The target was a bacterial NUDIX domain-containing protein, and the binder was a nanobody, numbered here sequentially along the chain shown rather than by an antibody scheme.

Target sequence: MKKLSAGIVLYRMDDPAPVSGSPLRVLLVHPGGPFWAKKDLGAWSIPKGEYAPDQDARAAALRELGEETGLALADADLIPLGEVTQSGGKIVTAWAAEHDFDVDTLVSNTFELAWPKGTPPRTFPEVDRAQWFEPGEARRKVVTAQAAFIDRLIARLRASGHDITDPVVPDTTG

Starting binder sequence: QVQLVESGGGLVQAGGSLRLSCAASGSISSFPLAGWYRQAPGKQRELVAAINNHDLLFYADSVKGRFTLSRDNAKNTVYLQMNSLKPEDTAVYYCNVRSGESYWGQGTQVTVSS

Folding the sequences together gives this model.
């Protein structure tokens, strides 16, 4: 049986739009701890977490956003983005939400680890930073399977009338 | 509470291979750290390989290129494929998962003869 995870692609539209590129920004989070501190490309993720099969995935996505970032969202207009399958068989279901977030206010759970070898245990955050990315960079930063959520968000925003230029997801409305 | 059971250890000649398995009694995919440690006689326990809840991997320098950690979330199992084994790899190997709490298996002996 595959494991279930749910998450939020938090996005915003910068104003004024940048001179070149997209006004769309997506929020990604970076794993904490000493082993991944220097890992960057492919190391970021949407805020997400595991939920039990008898739990509502949409509610779990909102809960996990709060647990991983400290941001509590009301059950607002969410854009369903469907599922992806990550390595090891984990299914991630995501929704998008438009909301600003001050990355300097990030709050994360912690864990302890004795590292380097022979040193006393230290406390590390599970998420050590959050950052807003434009779509091209977000695709490079995020865990590979999750890049599809960025593509789907762009398609859904264009369908709702947003003018988003993206070389990976061509505008086919013309 | 999670219980961890290791298997797959044994005696192997240098240059050989072993595959260790760690079966968990519950979900381990949400833990920020899961992996394998080892302890040789007279030495401190050391990290061998780790995977986080975003599926990123870490390997100790002494095992890079020879050992491969993988996880089957459907089976709640973590594997360690050990190739090109050296006598220096001889140790008791322990599976571990951690968050606010740490859970350990009982260990499996790996002995590499020259």
């Amino acid at each position: 049986m595959k494991k279930l995870s749910a998450g939020i692609v938090l996005y915003r539209m910068d104003d004024p739009a940048p001179v070149s590129g997209s006004p769309l920004r997506v929020l990604l989070v970076h794993p904490g701890g000493p082993f991944w501190a220097k890992k960057d490309l492919g190391a970021w993720s949407i805020p997400k977490g595991e939920y039990a099969p008898d739990q509502d995935a949409r509610a779990a996505a909102l809960r996990e956003l709060g647990e991983e970032t400290g941001l509590a969202l009301a059950d607002a207009d969410l854009i369903p983005l469907g599922e992806v399958t990550q390595s090891g068989g984990k299914i991630v279901t995501a929704w998008a939400a438009e909301h600003d977030f001050d990355v300097d206010t990030l709050v994360s759970n912690t864990f302890e680890l004795a590292w380097p070898k022979g040193t006393p245990p230290r406390t590390f955050p599970e998420v050590d930073r959050a950052q807003w990315f434009e779509p091209g960079e977000a695709r490079r930063k995020v865990v590979t399977a999750q890049a599809a959520f960025i593509d789907r968000l762009i398609a859904r925003l264009r369908a709702s009338g947003h003018d988003i230029t993206d070389p990976v997801v061509p505008d086919t409305t013309g | 509470q999670v219980q961890l059971v290791e298997s797959g250890g044994g005696l192997v000649q240098a240059g050989g291979s072993l595959r260790l398995s760690c079966a968990a009694s519950g979900s381990i995919s949400s833990f920020p750290l899961a992996g394998w440690y080892r302890q040789a006689p007279g030495k401190q326990r050391e990290l061998v390989a780790a995977i986080n809840n975003h599926d990123l991997l870490f390997y100790a320098d002494s095992v890079k290129g020879r050992f491969t950690l993988s996880r089957d979330n459907a089976k709640n199992t973590v594997y360690l494929q050990m190739n090109s084994l050296k006598p220096e790899d001889t140790a008791v190997y322990y599976c571990n998962v951690r968050s606010g709490e740490s859970y350990w298996g009982q260990g499996t002996q790996v002995t590499v003869s020259s």

Both the complexes and the binding outcomes described below were computed, the latter from how well each modelled interface scored; nothing was measured.

## Asn52Glu

Asn52Glu in the binder, when compared with the starting design, produced much looser predicted binding. Asn52 sits in CDR2, where its small, neutral side chain lay against the target's Trp36. With glutamate there, the model could not settle on a trustworthy placement for the residue. A plausible reason is that a longer, negatively charged group was a poor neighbour for the tryptophan's aromatic surface. The starting design remained the running best.

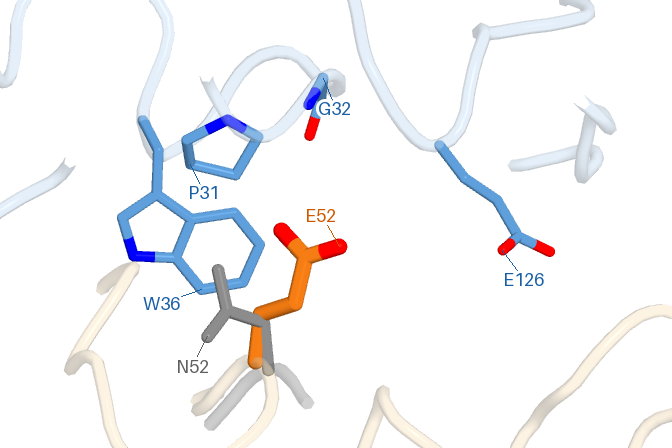
Close-up of Asn52Glu laid onto the earlier design's pose, with the old side chain in gray, the new one in orange and the target's Pro31, Gly32, Trp36 and Glu126 in blue. Throughout, dashed lines are the polar contacts of just the one model drawn; a bond that most other predictions lack is treated as absent in the text.

## Leu56Tyr

Leu56Tyr was probably much looser than the running best, according to the predictions. Leu56, also in CDR2, had rested against the target's Pro31, Trp36 and Ala43, an apolar contact typical of leucine. The tyrosine could not be placed reliably, so its own contacts are unknown. Its greater bulk may have been hard to accommodate in the space leucine had occupied. The substitution was not kept.

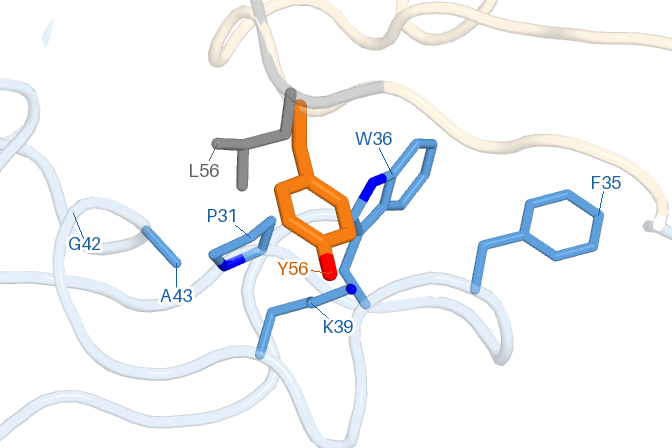
Close-up of Leu56Tyr laid onto the earlier design's pose, with the target's Pro31, Phe35, Trp36, Lys39, Gly42 and Ala43.

## Ser27Asp + Asn52Phe

It was through Ser27Asp + Asn52Phe that the binder was modified, and its predicted affinity for the target fell sharply. Ser27, in CDR1, had no steady contact with the target, whereas Asn52 touched Trp36. Neither new residue was positioned with confidence. Phenylalanine might have been expected to suit a tryptophan neighbour, but its size may have counted against it. Because the two substitutions came together, the loss cannot be assigned to either. The running best was unchanged.

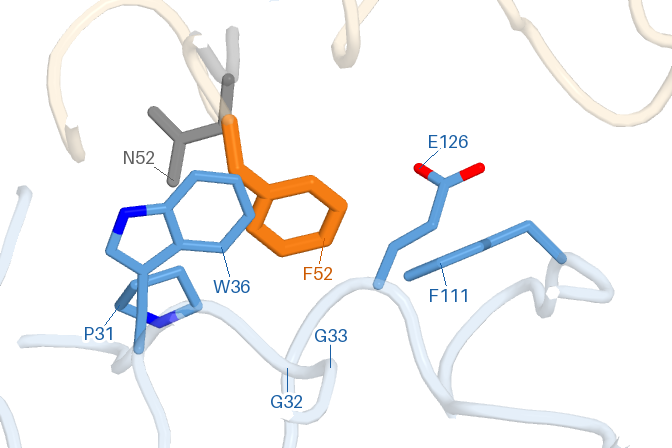
Close-up of Asn52Phe laid onto the earlier design's pose, with the target's Pro31, Gly32, Gly33, Trp36, Phe111 and Glu126.

## Leu33Phe + Leu56Ile

The predicted affinity conferred by Leu33Phe + Leu56Ile trailed that of the running best by a wide margin. Leu33, in CDR1, had made apolar contact with the target's Phe35, Trp36 and Leu113, while Leu56 had covered Pro31, Trp36 and Ala43. Both replacements were still hydrophobic, yet neither was modelled in a dependable position. The change of side-chain shape may have disturbed a close fit, though the pair does not show at which position. Both leucines stayed.

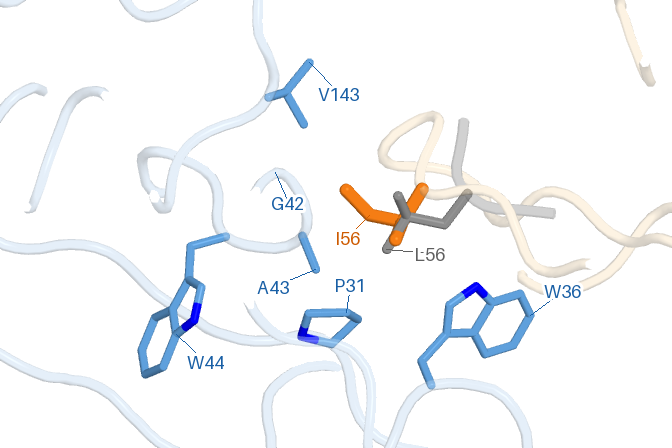
Close-up of Leu56Ile, with the target's Pro31, Trp36, Gly42, Ala43, Trp44 and Val143.

## Gly100Lys

Gly100Lys in the binder, when compared with the running best, produced much tighter predicted binding. Gly100 is in CDR3 and had no steady contact with the target. Lys100 made only slight contact with Thr110, Phe111 and Glu112. Its positive charge near the acidic Glu112 may have helped, but such faint contacts do not fully explain so large a gain. The variant became the running best, and Lys100 was carried forward.

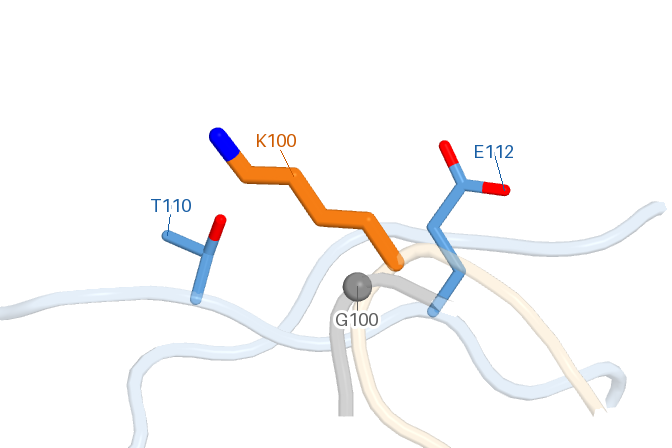
Close-up of Gly100Lys, with the target's Thr110 and Glu112.

## Leu33Gly

Leu33Gly was probably much looser than the running best, as the model saw it. This substitution tested the CDR1 leucine alone, removing the side chain that had covered the target's Phe35, Trp36 and Leu113. The glycine was not placed with confidence. The likeliest reason for the loss is that glycine has no side chain with which to replace that apolar contact. Leu33 was retained.

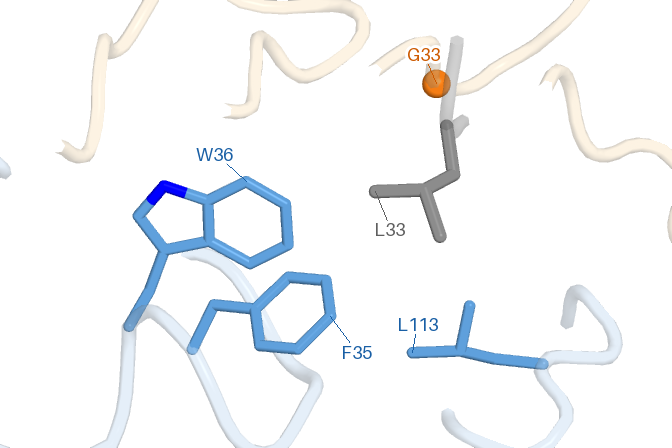
Close-up of Leu33Gly, with the target's Phe35, Trp36 and Leu113.

## Asn52Pro + Arg98Ile

It was through Asn52Pro + Arg98Ile that the binder was modified, and its predicted affinity for the target dropped steeply. Asn52 had touched Trp36. Arg98, in CDR3, had used its side chain to hydrogen-bond to the backbone of the target's Glu112 while also lying against Leu113. Neither replacement received a reliable position. Isoleucine cannot form a side-chain hydrogen bond, which may have contributed, but the effects of the two substitutions remain entangled. Neither was adopted.

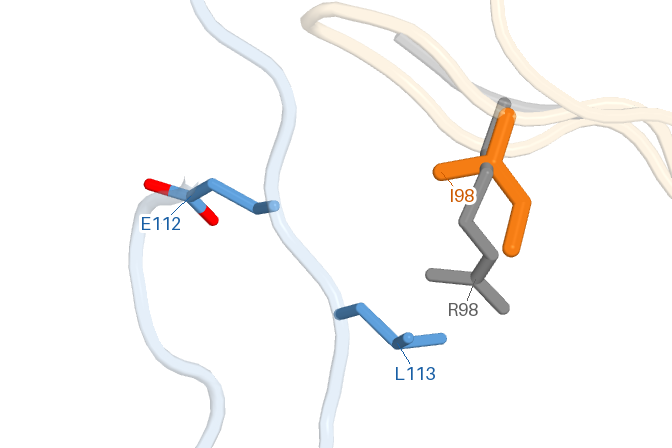
Close-up of Arg98Ile laid onto the earlier design's pose, with the target's Glu112 and Leu113.

## His54Phe

The predicted affinity conferred by His54Phe exceeded that of the running best by a clear margin. In CDR2, His54 had rested against the target's Pro31 and Ser45. Phe54 kept both neighbours and added Val29, His30 and Val127. Elsewhere, Leu33 exchanged Phe35 for Phe111 and Asn53 gained a hydrogen bond to Glu126, while Ser27 and Ser29 lost theirs to Glu50. The broader contact of a large, apolar aromatic ring probably outweighed those losses. Phe54 joined Lys100 in the new running best.

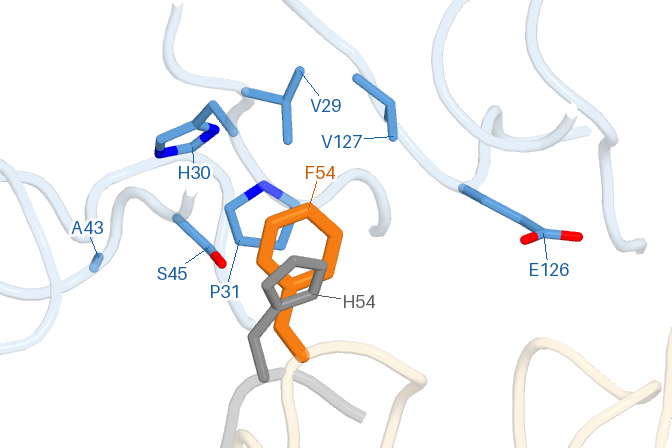
Close-up of His54Phe, with the target's Val29, His30, Pro31, Ala43, Ser45, Glu126 and Val127.

## Leu33Asn

Leu33Asn in the binder, when compared with the running best, produced much looser predicted binding. Leu33 now lay against the target's Trp36, Phe111 and Leu113; Asn33 had no steady contact, and the whole pose shifted. Pro32 lost Phe111 and Glu126, and Asn53 lost its hydrogen bond to Glu126. New contacts, including one between Tyr37 and the target's Trp115, evidently did not compensate. A polar side chain was probably ill suited to such hydrophobic surroundings. Leu33 stayed.

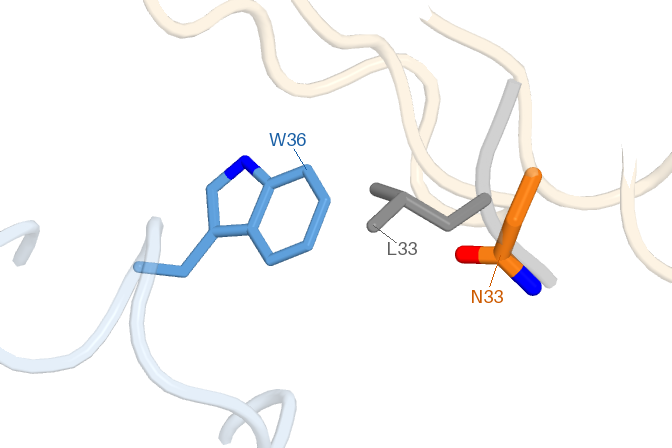
Close-up of Leu33Asn, with the old binder laid onto the new pose and the target's Trp36.

## Asn52Gln

Asn52Gln was probably much looser than the running best, the predictions indicated. Glutamine carries the same chemical group as asparagine on a longer side chain. Gln52 hydrogen-bonded to the backbone of the target's Gly32 but gave up the contact with Trp36. Leu33 also lost Trp36, and the hydrogen bonds from Asn53 to Glu126 and from the backbone of Leu57 to Trp36 disappeared. The added length probably upset this arrangement, at a cost that one new hydrogen bond did not repay. Asn52 was kept.

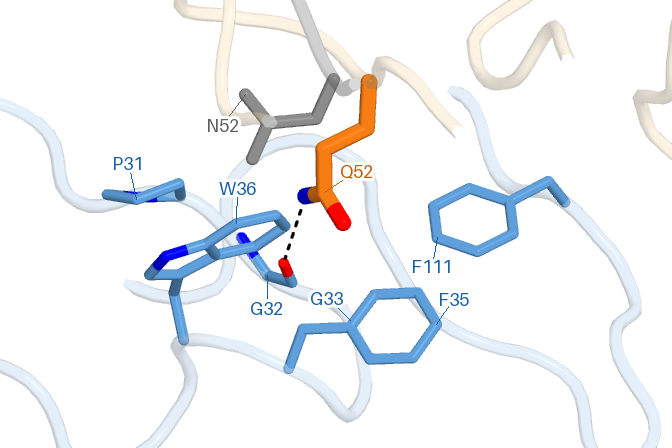
Close-up of Asn52Gln, with the target's Pro31, Gly32, Gly33, Phe35, Trp36 and Phe111.

## Arg98Leu

It was through Arg98Leu that the binder was modified, and its predicted affinity for the target fell heavily. Leu98 preserved the contact with the target's Leu113 but lost the arginine's hydrogen bond to the backbone of Glu112. Leu33 also came away from Phe111, although Ser29 regained a hydrogen bond to Glu50. Since the apolar contact survived, the arginine's polar role was probably the more important one. Arg98 remained in place.

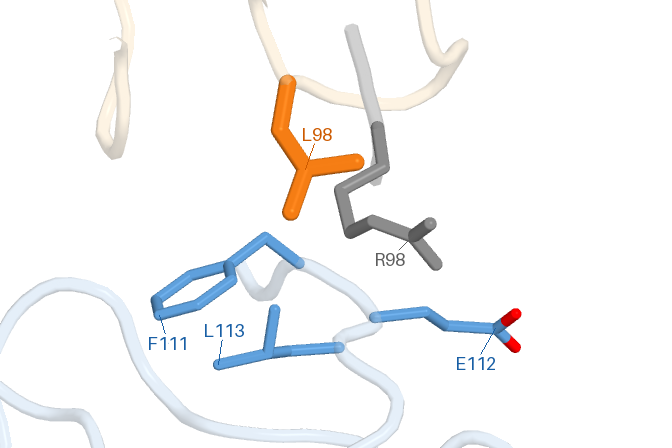
Close-up of Arg98Leu, with the target's Phe111, Glu112 and Leu113.

## Pro32Leu

The predicted affinity conferred by Pro32Leu trailed that of the running best by a large amount. In CDR1, both the old proline and the new leucine lay against the target's Phe111 and Glu126, so the local contacts give no reason for the loss. Leu33 separated from Phe111, and the backbone of Arg71 lost a hydrogen bond to Lys3, but Asp55 gained one to Gln86. Leucine's larger, more flexible side chain may have disturbed the neighbouring contacts. Pro32 was retained.

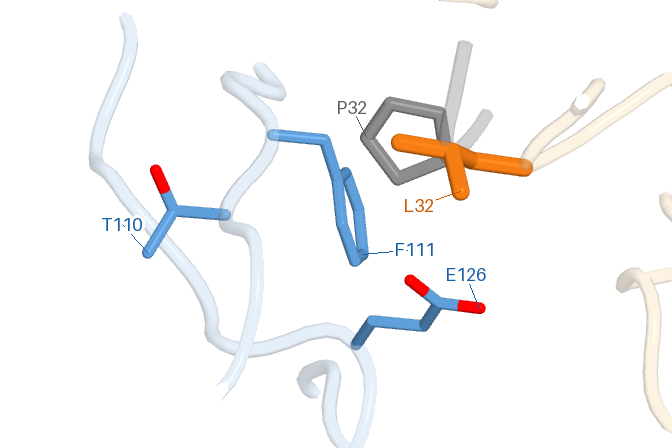
Close-up of Pro32Leu, with the target's Thr110, Phe111 and Glu126.

## Pro32Gly + Leu56Gly

Pro32Gly + Leu56Gly in the binder, when compared with the running best, produced tighter predicted binding. Pro32 had touched Phe111 and Glu126; Gly32 instead formed a hydrogen bond from its backbone to Glu126. Leu56 had covered Pro31 and Trp36, while Gly56 retained only a marginal contact with Trp36. Without a side chain, residue 32 may have met Glu126 more easily, but the pair does not reveal which substitution brought the benefit. Both glycines entered the running best, alongside Phe54 and Lys100.

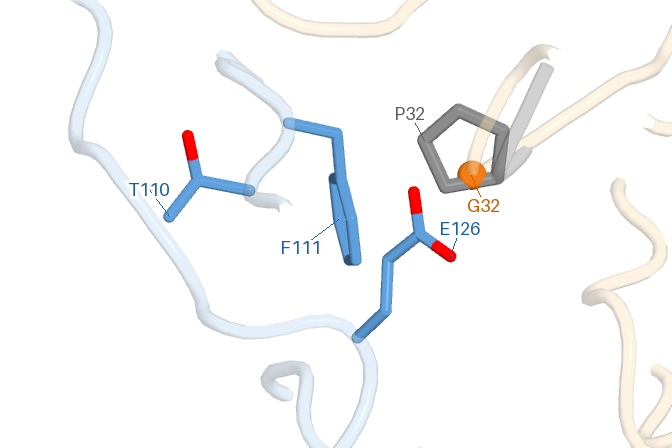
Close-up of Pro32Gly, with the target's Thr110, Phe111 and Glu126.

## Gly32Gln

Gly32Gln was probably much looser than the running best, by the model's estimate. Gly32 had offered the target's Glu126 a backbone hydrogen bond. Glutamine could in principle hydrogen-bond through its side chain, but no reliable placement emerged for it. The extra bulk may have been unwelcome at this point in CDR1. Gly32 was kept.

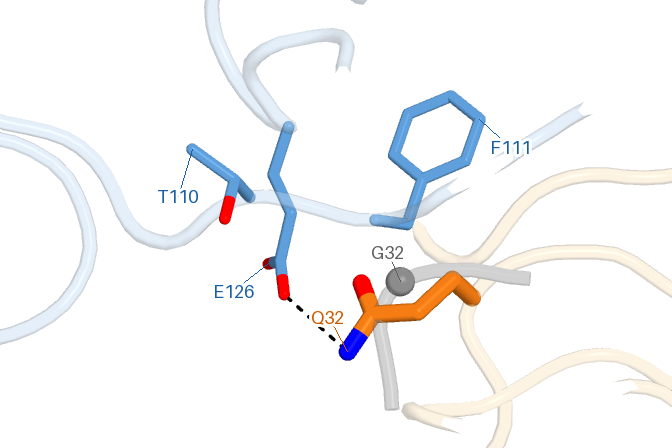
Close-up of Gly32Gln, with the target's Thr110, Phe111 and Glu126.

## Asn52Tyr

It was through Asn52Tyr that the binder was modified, and its predicted affinity for the target fell by a large amount. Asn52 still lay against the target's Trp36 in the running best. Tyrosine, aromatic and able to hydrogen-bond, was not confidently positioned there. Its size is again a reasonable suspect. Asn52 stayed, and the running best stood.

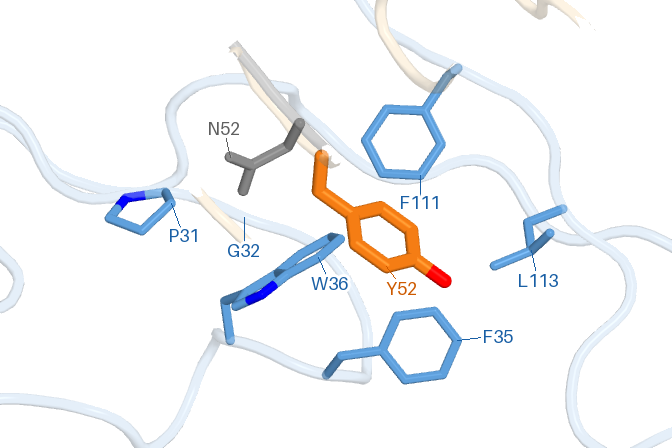
Close-up of Asn52Tyr laid onto the earlier design's pose, with the target's Pro31, Gly32, Trp36, Phe35, Phe111 and Leu113.

## The best design and what this target wants

The best design overall combined Pro32Gly, His54Phe, Leu56Gly and Gly100Lys, and was predicted to bind far more tightly than the starting design.

Final binder sequence: QVQLVESGGGLVQAGGSLRLSCAASGSISSFGLAGWYRQAPGKQRELVAAINNFDGLFYADSVKGRFTLSRDNAKNTVYLQMNSLKPEDTAVYYCNVRSKESYWGQGTQVTVSS

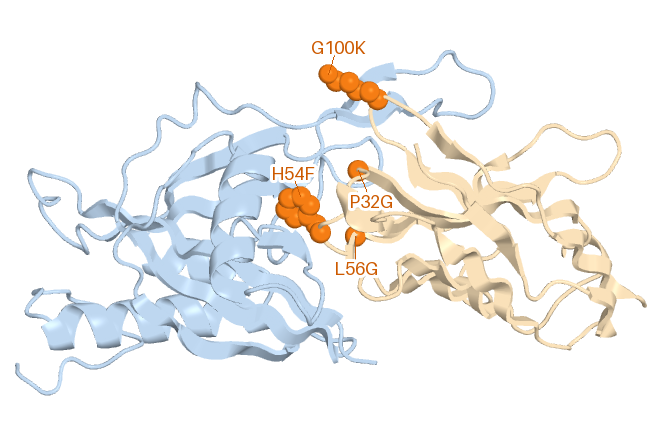
The whole final complex, with the target in pale blue, the binder in pale orange and the side chains that differ from the start as orange spheres.

The predictions favored an apolar core flanked by a few well-placed hydrogen bonds. Position 33 called for leucine against the target's Trp36, Phe111 and Leu113: glycine and asparagine each failed there alone, and phenylalanine failed alongside a second substitution. Position 54 favored a large aromatic side chain, which spread over Val29, His30, Pro31, Ser45 and Val127.

Position 98 favored arginine, whose side chain reached the backbone of Glu112; leucine kept the apolar contact alone and fared much worse. Position 52 favored the compact asparagine beside Trp36. Glutamate, glutamine and tyrosine all weakened predicted binding there, and phenylalanine and proline did so in paired variants, so neither charge nor aromaticity alone accounts for the pattern.

Position 32 appeared to want little or no side chain, since leucine and glutamine were both poor, though the gain with glycine was shared with Leu56Gly. For the same reason, glycine at position 56 is best regarded as accepted rather than proven helpful; tyrosine should be avoided there. Lysine at position 100 was strongly favored, perhaps through its charge near Glu112, but its slight contacts leave the reason open.